Interviewer: The target is an HPt domain-containing protein from Paracoccaceae: MTESWAQAIIPQFLDLTASRQIEIEIERGNLEAGTDPKHAAREIGKIVHKIAGTAASLGFPGLGAQAQTVESLCHQAAASPARDLDPALKRHLLRALDDLNQELDRVLVTTV

The starting nanobody, numbered sequentially along its chain, is: EVQLVESGGGLVQAGGSLRLSCVASGINIEHHMVAWYRQPPGNERDWVATITYNVTIYADSVKGRFTVSRDNAKNTLYLQMNSLEPEDTATYYCWDRNVRIWGQGTLVTVSS

Structure prediction before any mutation:
Amino acid sequence: MTESWAQAIIPQFLDLTASRQIEIEIERGNLEAGTDPKHAAREIGKIVHKIAGTAASLGFPGLGAQAQTVESLCHQAAASPARDLDPALKRHLLRALDDLNQELDRVLVTTV
Amino acid sequence: EVQLVESGGGLVQAGGSLRLSCVASGINIEHHMVAWYRQPPGNERDWVATITYNVTIYADSVKGRFTVSRDNAKNTLYLQMNSLEPEDTATYYCWDRNVRIWGQGTLVTVSS
């Protein structure tokens, strides 16, 4: 933590980030199972958008970059005209979510 | 061998309480995302609650009645269930996201 204002905000950011990780994991389960996968992608996209918006300025640029990658893939998935996701896109999104989860775990373990 | 073992299920009258335990062995669950799910007879497994770090989130159907806690010294996740209703009848499962394993389940039957 390099900034005085960042130190005041970081505990709240971490609690909110842990909540968001739980919500992401619930929707990842739906995505993997094929349960309304476009809806799952839209919900994940909303969550990672919020992470991407604040992570870099609070000292977590790696988390921010991973969140942006997931957001882009979620947009592609939600915009697809087919009722089911393209299998390659689904695989790519699931891998990106796993990478994001590793970074989330790193951030939460390091600062908690 | 990594295992999750649930216990504490049984028959209870509506309005009653039960406390379920999930004991982990072969892994330390202190910093893991761990969850309770339940499967009502003849139905799909439903999410109940998840804990990660200092954050716990509950399904709407159980908020205010169920409480998740973790005892790190015993490597155990708990589910305190109060004000039980017949619709809470289900097999309850413990799940650890970080190693992606399920317990065997423990049956809760709530009689009217």

Designer: Every structure and every effect on binding here is computed, not measured.

Interviewer: Would p.Thr50Val make the nanobody bind any differently?

Designer: Yes, far more weakly, by prediction. Thr50, in CDR2, rests against the target's Ile22, and with valine no reliable complex emerges. Valine has nearly the same shape but lacks the hydroxyl, so that group may matter, though the contact with Ile22 doesn't explain why.

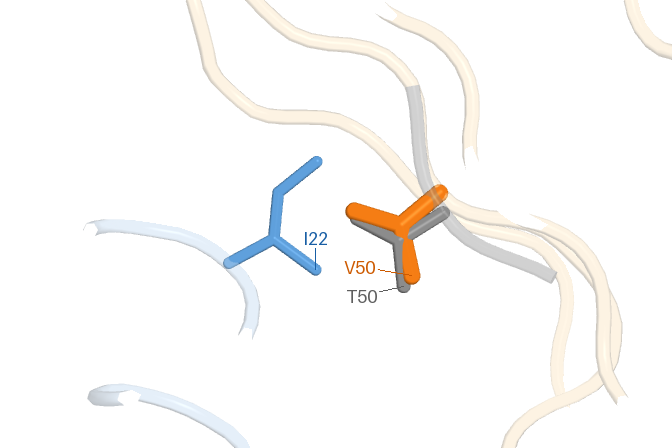
Here p.Thr50Val is shown beside the target's Ile22, with the old side chain gray, the new one orange and target residues blue. Throughout, dashed lines are the polar contacts of just the one model drawn; the description keeps to bonds found in a majority of the models.

Interviewer: After p.Arg97Tyr, how well does it bind?

Designer: Probably far less well. Arg97, in CDR3, lies against the target's Glu25 and forms a salt bridge with Asp105. The tyrosine variant has no dependable placement, plausibly because a neutral ring can't replace a positive charge among these acids.

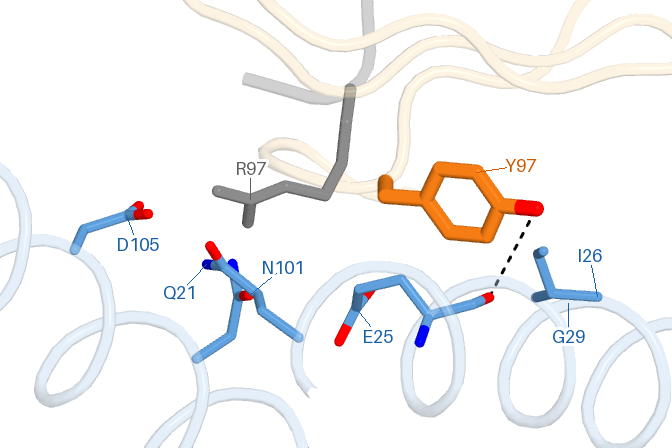
The site of p.Arg97Tyr, with the target's Glu25, Asn101 and Asp105.

Interviewer: How would you classify the effect of p.Val55Pro on binding?

Designer: As a large predicted decrease. Val55, in CDR2, touches the target's Asp15, Ala18 and Ser19, and with proline the binding position becomes uncertain. Proline restricts the backbone and removes its amide hydrogen, which might distort the loop.

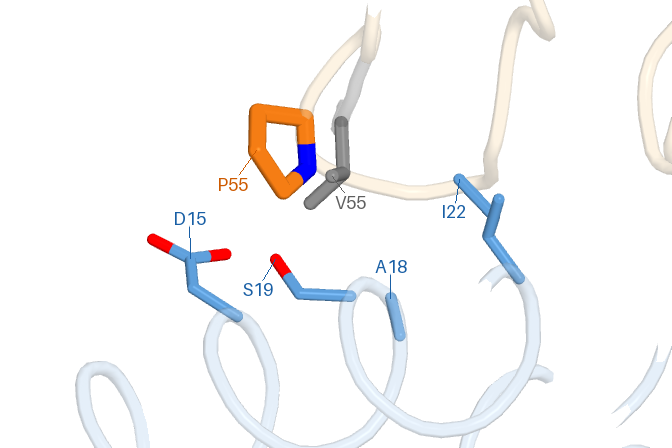
The p.Val55Pro variant laid onto the earlier pose, near the target's Asp15, Ala18 and Ser19.

Interviewer: I'm thinking about p.Arg97Ile. Is it worth it?

Designer: Probably not; binding is predicted to fall steeply. No trustworthy complex forms. Isoleucine is short, branched and nonpolar, so it can't reproduce arginine's salt bridge to the target's Asp105.

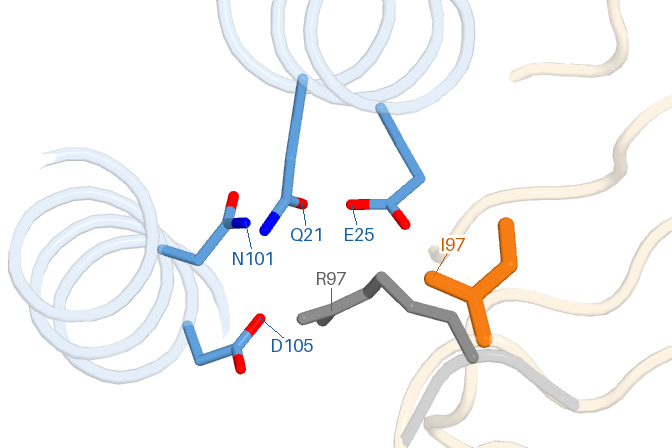
The p.Arg97Ile variant overlaid on the earlier pose, with the target's Glu25 and Asp105.

Interviewer: Does p.Arg97Leu improve binding, or is it a liability?

Designer: It's a serious predicted liability, again with no settled placement. Moving the branch along the side chain rescues nothing, which suggests that the missing charge matters more than the hydrocarbon's shape.

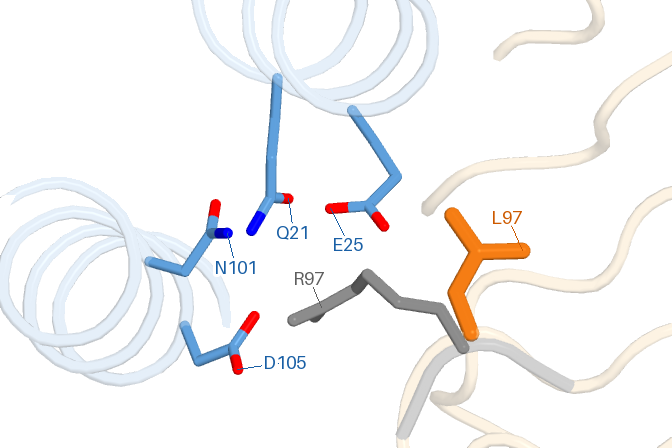
The p.Arg97Leu variant superposed on the earlier pose, beside the target's Glu25 and Asp105.

Interviewer: Would p.Thr52Ala, p.Ile57Val, p.Arg97His and p.Arg100Glu together change binding?

Designer: Yes, it's predicted to be far weaker, and the new contacts are uncertain. In CDR2, Thr52 and Ile57 both shrink where they met the target's Ile22. In CDR3, Arg97 becomes a mostly neutral histidine. Arg100 sits close to the target's like-charged Arg28 but pairs with Asp98, which glutamate would repel. I can't single out one cause, and the starting design remains the best so far.

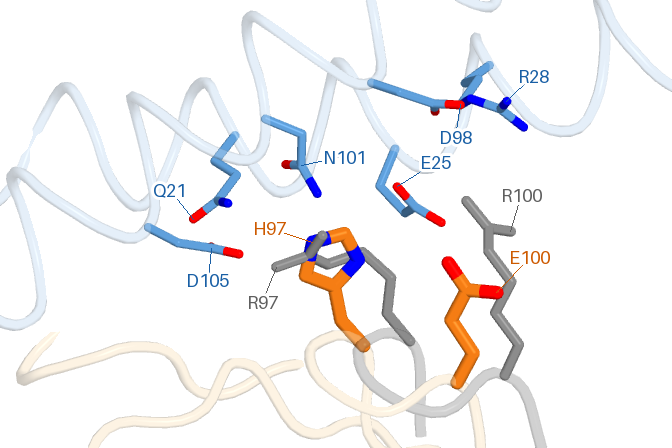
A view of p.Arg97His and p.Arg100Glu with the target's Glu25, Arg28, Asp98 and Asp105.

Interviewer: How well does it bind after p.Tyr53Phe?

Designer: Probably about as well as before. Tyr53, in CDR2, leans on the target's Leu108 and Val112. Phenylalanine keeps those contacts and adds Val109, so the hydroxyl seems dispensable on this nonpolar patch. With no clear gain, tyrosine stays.

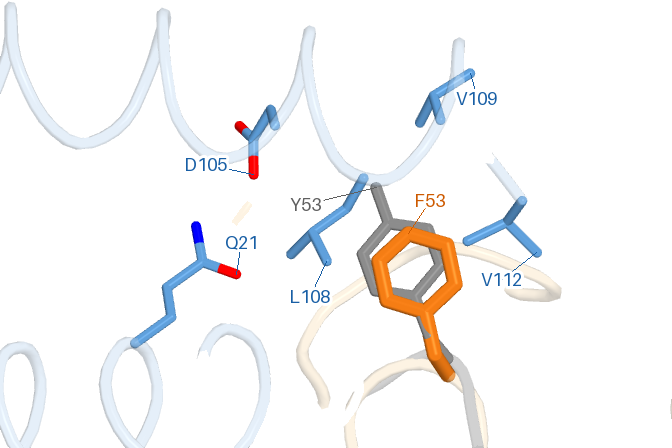
The site of p.Tyr53Phe, with the target's Leu108, Val109 and Val112.

Interviewer: Is binding increased, decreased or unchanged by p.Met33Tyr?

Designer: Greatly decreased, in the prediction. Met33, in CDR1, fits against the target's Gln21, Ile22 and Glu25, while tyrosine yields no convincing complex. A broad, rigid ring may not fit where a slender, flexible chain does.

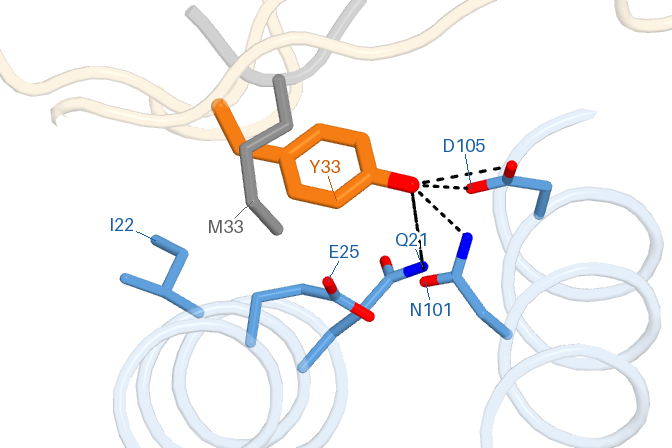
A close-up of p.Met33Tyr with the target's Gln21, Ile22 and Glu25.

Interviewer: Is p.Val55Gln worth making?

Designer: Probably not; a large loss is predicted, with no reliable placement. Glutamine is longer and more polar than valine, and may be hard to accommodate against the target's helix around Ala18 and Ser19.

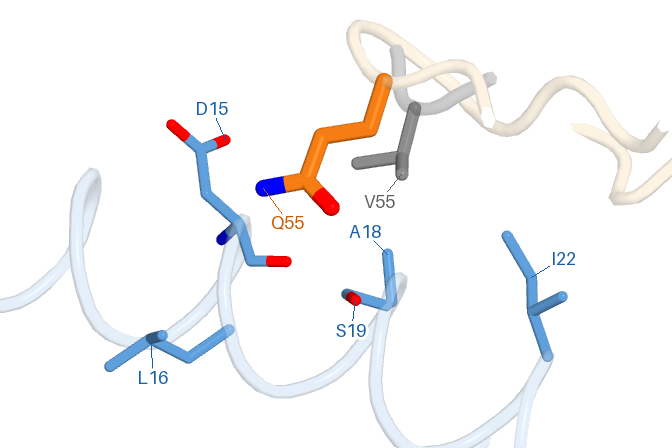
The site of p.Val55Gln, with the target's Asp15, Ala18 and Ser19.

Interviewer: Does p.Asn54Arg help or hurt?

Designer: It improves predicted binding. Asn54, in CDR2, has no stable contact with the target. Arginine reaches Leu14, Ala18 and Leu108 and forms a salt bridge with Asp15, so both its long stem and its charged tip seem useful. Elsewhere, the binder's Arg100 gains a bridge to Glu25, while Thr52 loses touch with Ala18 and Val55 with Ser19. This becomes the best design so far.

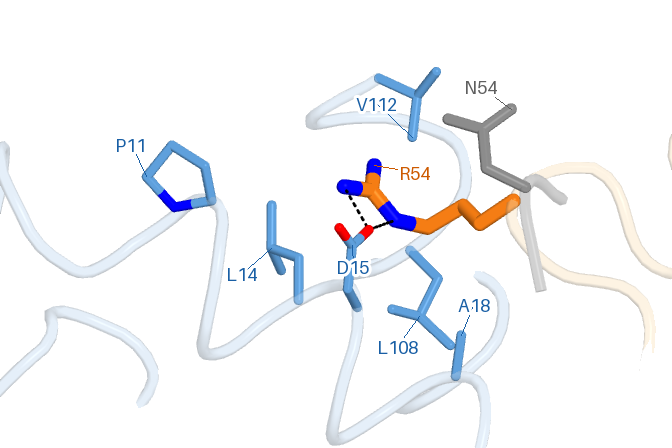
A view of p.Asn54Arg with the target's Leu14, Asp15, Ala18 and Leu108.

Interviewer: Would adding p.Thr50Ile make it bind any differently?

Designer: Yes, more weakly, according to the prediction. Isoleucine keeps threonine's contact with the target's Ile22 and adds Ile26, and the binder's His31 now meets Val109. Those additions don't explain the decline. Like valine, isoleucine lacks the hydroxyl, which again hints at a role for it. Thr50 stays.

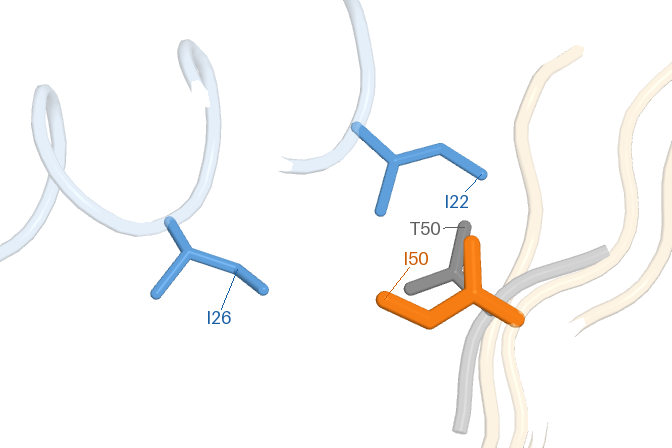
A close-up of p.Thr50Ile with the target's Ile22 and Ile26.

Interviewer: After p.Met33Leu, how does binding look?

Designer: Probably far weaker. Methionine's fit along the target's Gln21, Ile22 and Glu25 gives way to an uncertain complex. Leucine is similar in size and also nonpolar, so together with the tyrosine result, this suggests a need for an unbranched, flexible chain.

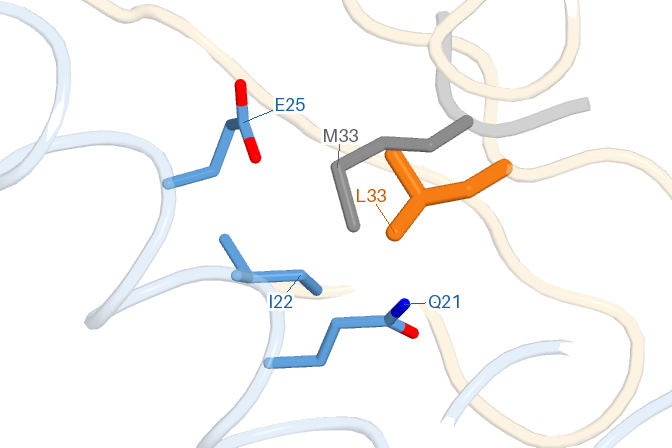
The site of p.Met33Leu, with the target's Gln21, Ile22 and Glu25.

Interviewer: How would you classify p.Arg97Tyr now that Arg54 is present?

Designer: As a large predicted decrease again. This time the contacts can be read: tyrosine still touches the target's Glu25, but the salt bridge to Asp105 is gone. That supports the idea that filling the space isn't enough.

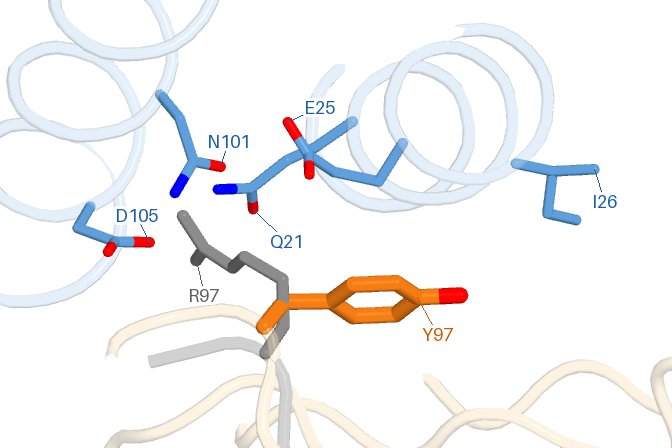
A view of p.Arg97Tyr with the target's Gln21, Glu25 and Asp105.

Interviewer: What about p.Tyr53Lys, p.Val55Ile, p.Arg97Ser and p.Arg100Phe together? Are they worth it?

Designer: Probably not; binding is predicted to fall. Lys53 keeps the target's Val109 but loses Leu108, while Ile55 extends from Ala18 to Ser19 and Ile22. Ser97 still touches Glu25 but has no bridge to Asp105. Phe100 lies against Arg28 and Asp98, removing a repulsion but also the bridges to Glu25 and Asp98. The lost charge pairs may outweigh the gains, though these mutations can't be separated. None is kept.

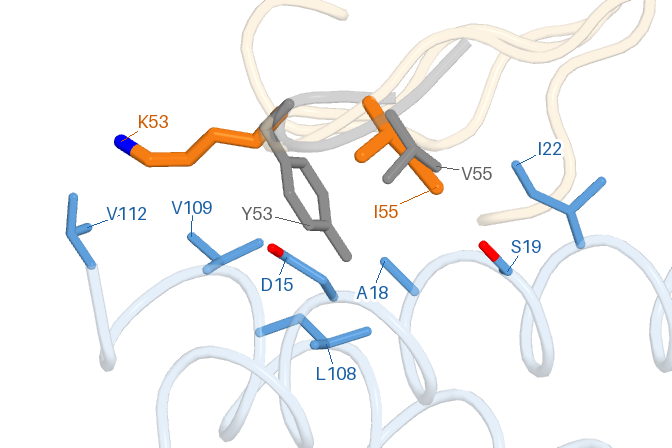
A close-up of p.Val55Ile and p.Tyr53Lys with the target's Ala18, Ser19, Ile22, Leu108 and Val109.

Interviewer: Is p.Thr52Leu an improvement or a liability?

Designer: A large predicted improvement. In the best design so far, Thr52 touches only the target's Ile22. Leucine spans Ala18, Gln21 and Ile22, probably filling nonpolar space over the small alanine. Its neighbors adjust: Tyr53 gains Val112, and Val55 gains Ser19 and Ile22. Arg54 leaves Leu14 and Ala18, and Arg100 loses its bridge to Glu25. Leu52 is carried forward with Arg54.

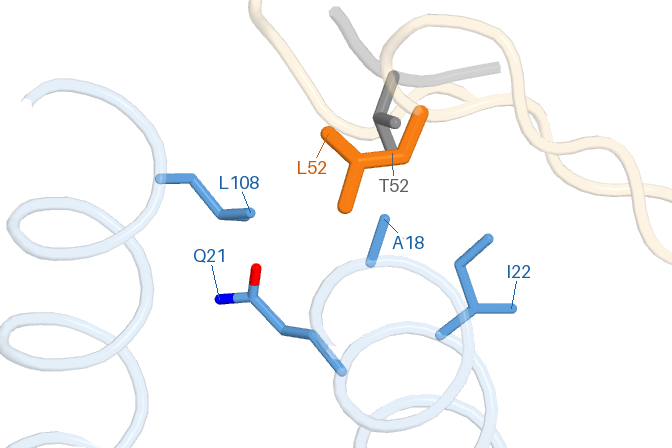
The site of p.Thr52Leu, with the target's Ala18, Gln21 and Ile22.

Interviewer: Would p.Leu52Asp, p.Ile57Trp, p.Trp95Phe and p.Asn98Ser together alter binding?

Designer: Yes, it's expected to be far weaker, with no dependable complex. Asp52 would put a charge where leucine covers the target's Ala18 and Ile22, and Trp57 might crowd Ser19 and Ile22. In CDR3, the binder's Trp95 had rested on Glu25, and Asn98 only grazed Asp105. Burying aspartate is a plausible culprit, but it isn't tested alone.

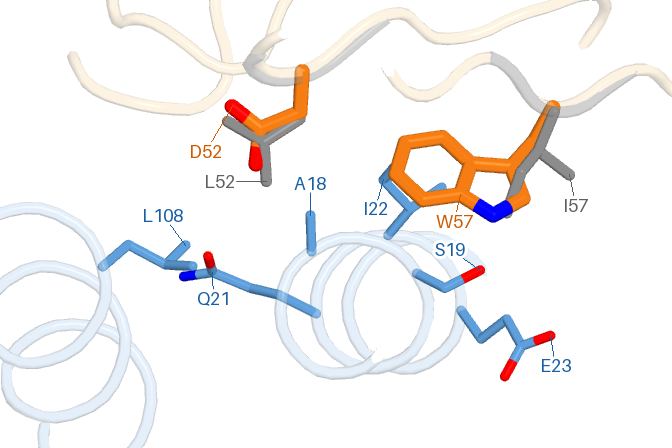
The variant with p.Ile57Trp and p.Leu52Asp laid onto the earlier pose, near the target's Ala18, Ser19 and Ile22.

Interviewer: How well does the nanobody bind after p.Ile57Lys?

Designer: Probably about as well as before. Lysine keeps isoleucine's contacts with the target's Ser19 and Ile22, and adds a hydrogen bond to Ser19 and a salt bridge with Glu23. The cost of shedding water and immobilizing a flexible chain may cancel those gains. It isn't adopted in this round.

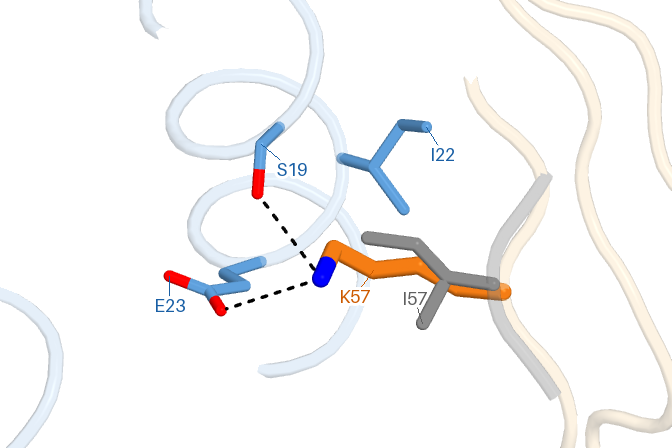
A view of p.Ile57Lys with the target's Ser19, Ile22 and Glu23.

Interviewer: Classify the combined effect of p.His31Asn, p.Tyr53Arg, p.Ile57Lys and p.Val99Thr.

Designer: Predicted binding is increased. Position 53 trades the target's Leu108 and Val112 for Leu14, Ala18 and a salt bridge with Asp15, while the binder's Leu52 picks up Leu108. Lys57 again bonds to Ser19 and Glu23. Positions 31 and 99 make no lasting contact before or after. Since Lys57 alone is neutral, Arg53 is an appealing explanation, but no variant isolates it. All four are kept.

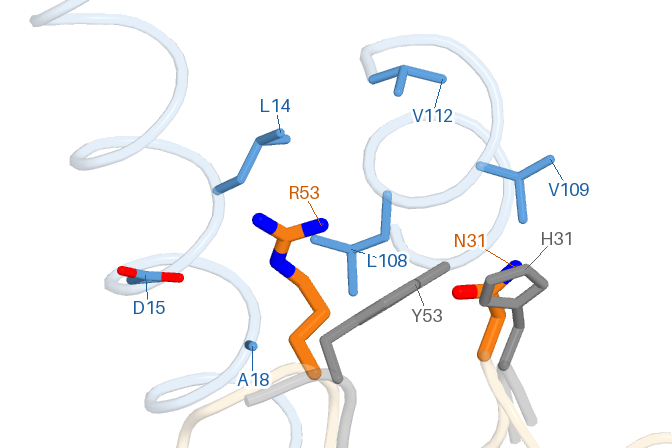
A close-up of p.Tyr53Arg and p.His31Asn with the target's Leu14, Asp15, Ala18 and Leu108.

Interviewer: Are p.Arg53Ser, p.Arg54Phe, p.Lys57Ile and p.Arg100Pro worth making together?

Designer: Probably not; a steep fall is predicted. Ser53 and Pro100 lose stable contact with the target, and Phe54 merely brushes Asp15. Ile57 keeps Ser19 and Ile22 but loses the hydrogen bond. The salt bridges to Asp15, Glu23 and Asp98 all vanish, a likely collective cause, and the set is dropped.

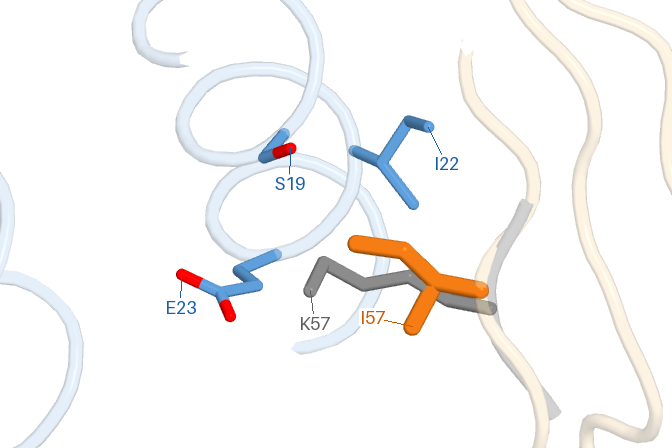
The site of p.Lys57Ile, with the target's Ser19, Ile22 and Glu23.

Interviewer: Which design is best overall?

Designer: The one carrying p.His31Asn, p.Thr52Leu, p.Tyr53Arg, p.Asn54Arg, p.Ile57Lys and p.Val99Thr. It has a confidently modelled interface and is predicted to bind far better than the start.

Its sequence is: EVQLVESGGGLVQAGGSLRLSCVASGINIENHMVAWYRQPPGNERDWVATILRRVTKYADSVKGRFTVSRDNAKNTLYLQMNSLEPEDTATYYCWDRNTRIWGQGTLVTVSS

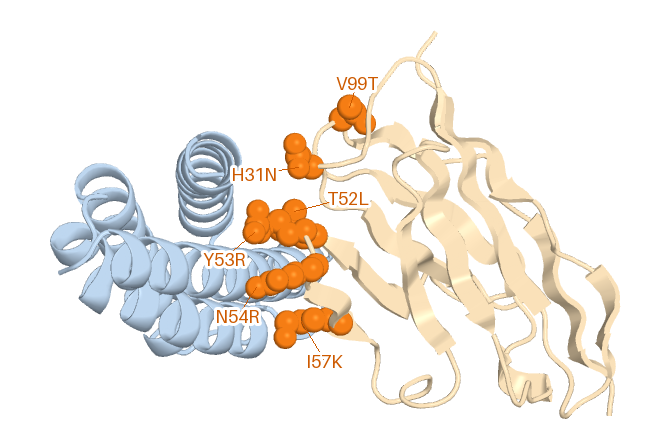
The whole final complex, with the target pale blue, the binder pale orange and side chains that differ from the start as orange spheres.

Interviewer: So what does this target want from a binder?

Designer: The predictions favor a close nonpolar fit along its helix at Ala18, Ile22 and Ile26, with positive charges facing the surrounding acids. On the binder, that means flexible Met33, leucine at 52, compact Val55 and threonine at 50, supported by Trp47 against Ile26 and Trp95 against Glu25.

For charge, they favor Arg54 facing the target's Asp15 and Arg97 facing Asp105. Arg53 and Arg100, paired with Asp15 and Asp98, also belong to the best design, though their evidence comes from combined mutations. Position 57 accepts isoleucine or lysine.

They argue against removing the charge at 97, putting a ring or branch at 33, proline or glutamine at 55, or valine or isoleucine at 50. Extra contacts alone, even a new salt bridge, don't guarantee stronger predicted binding.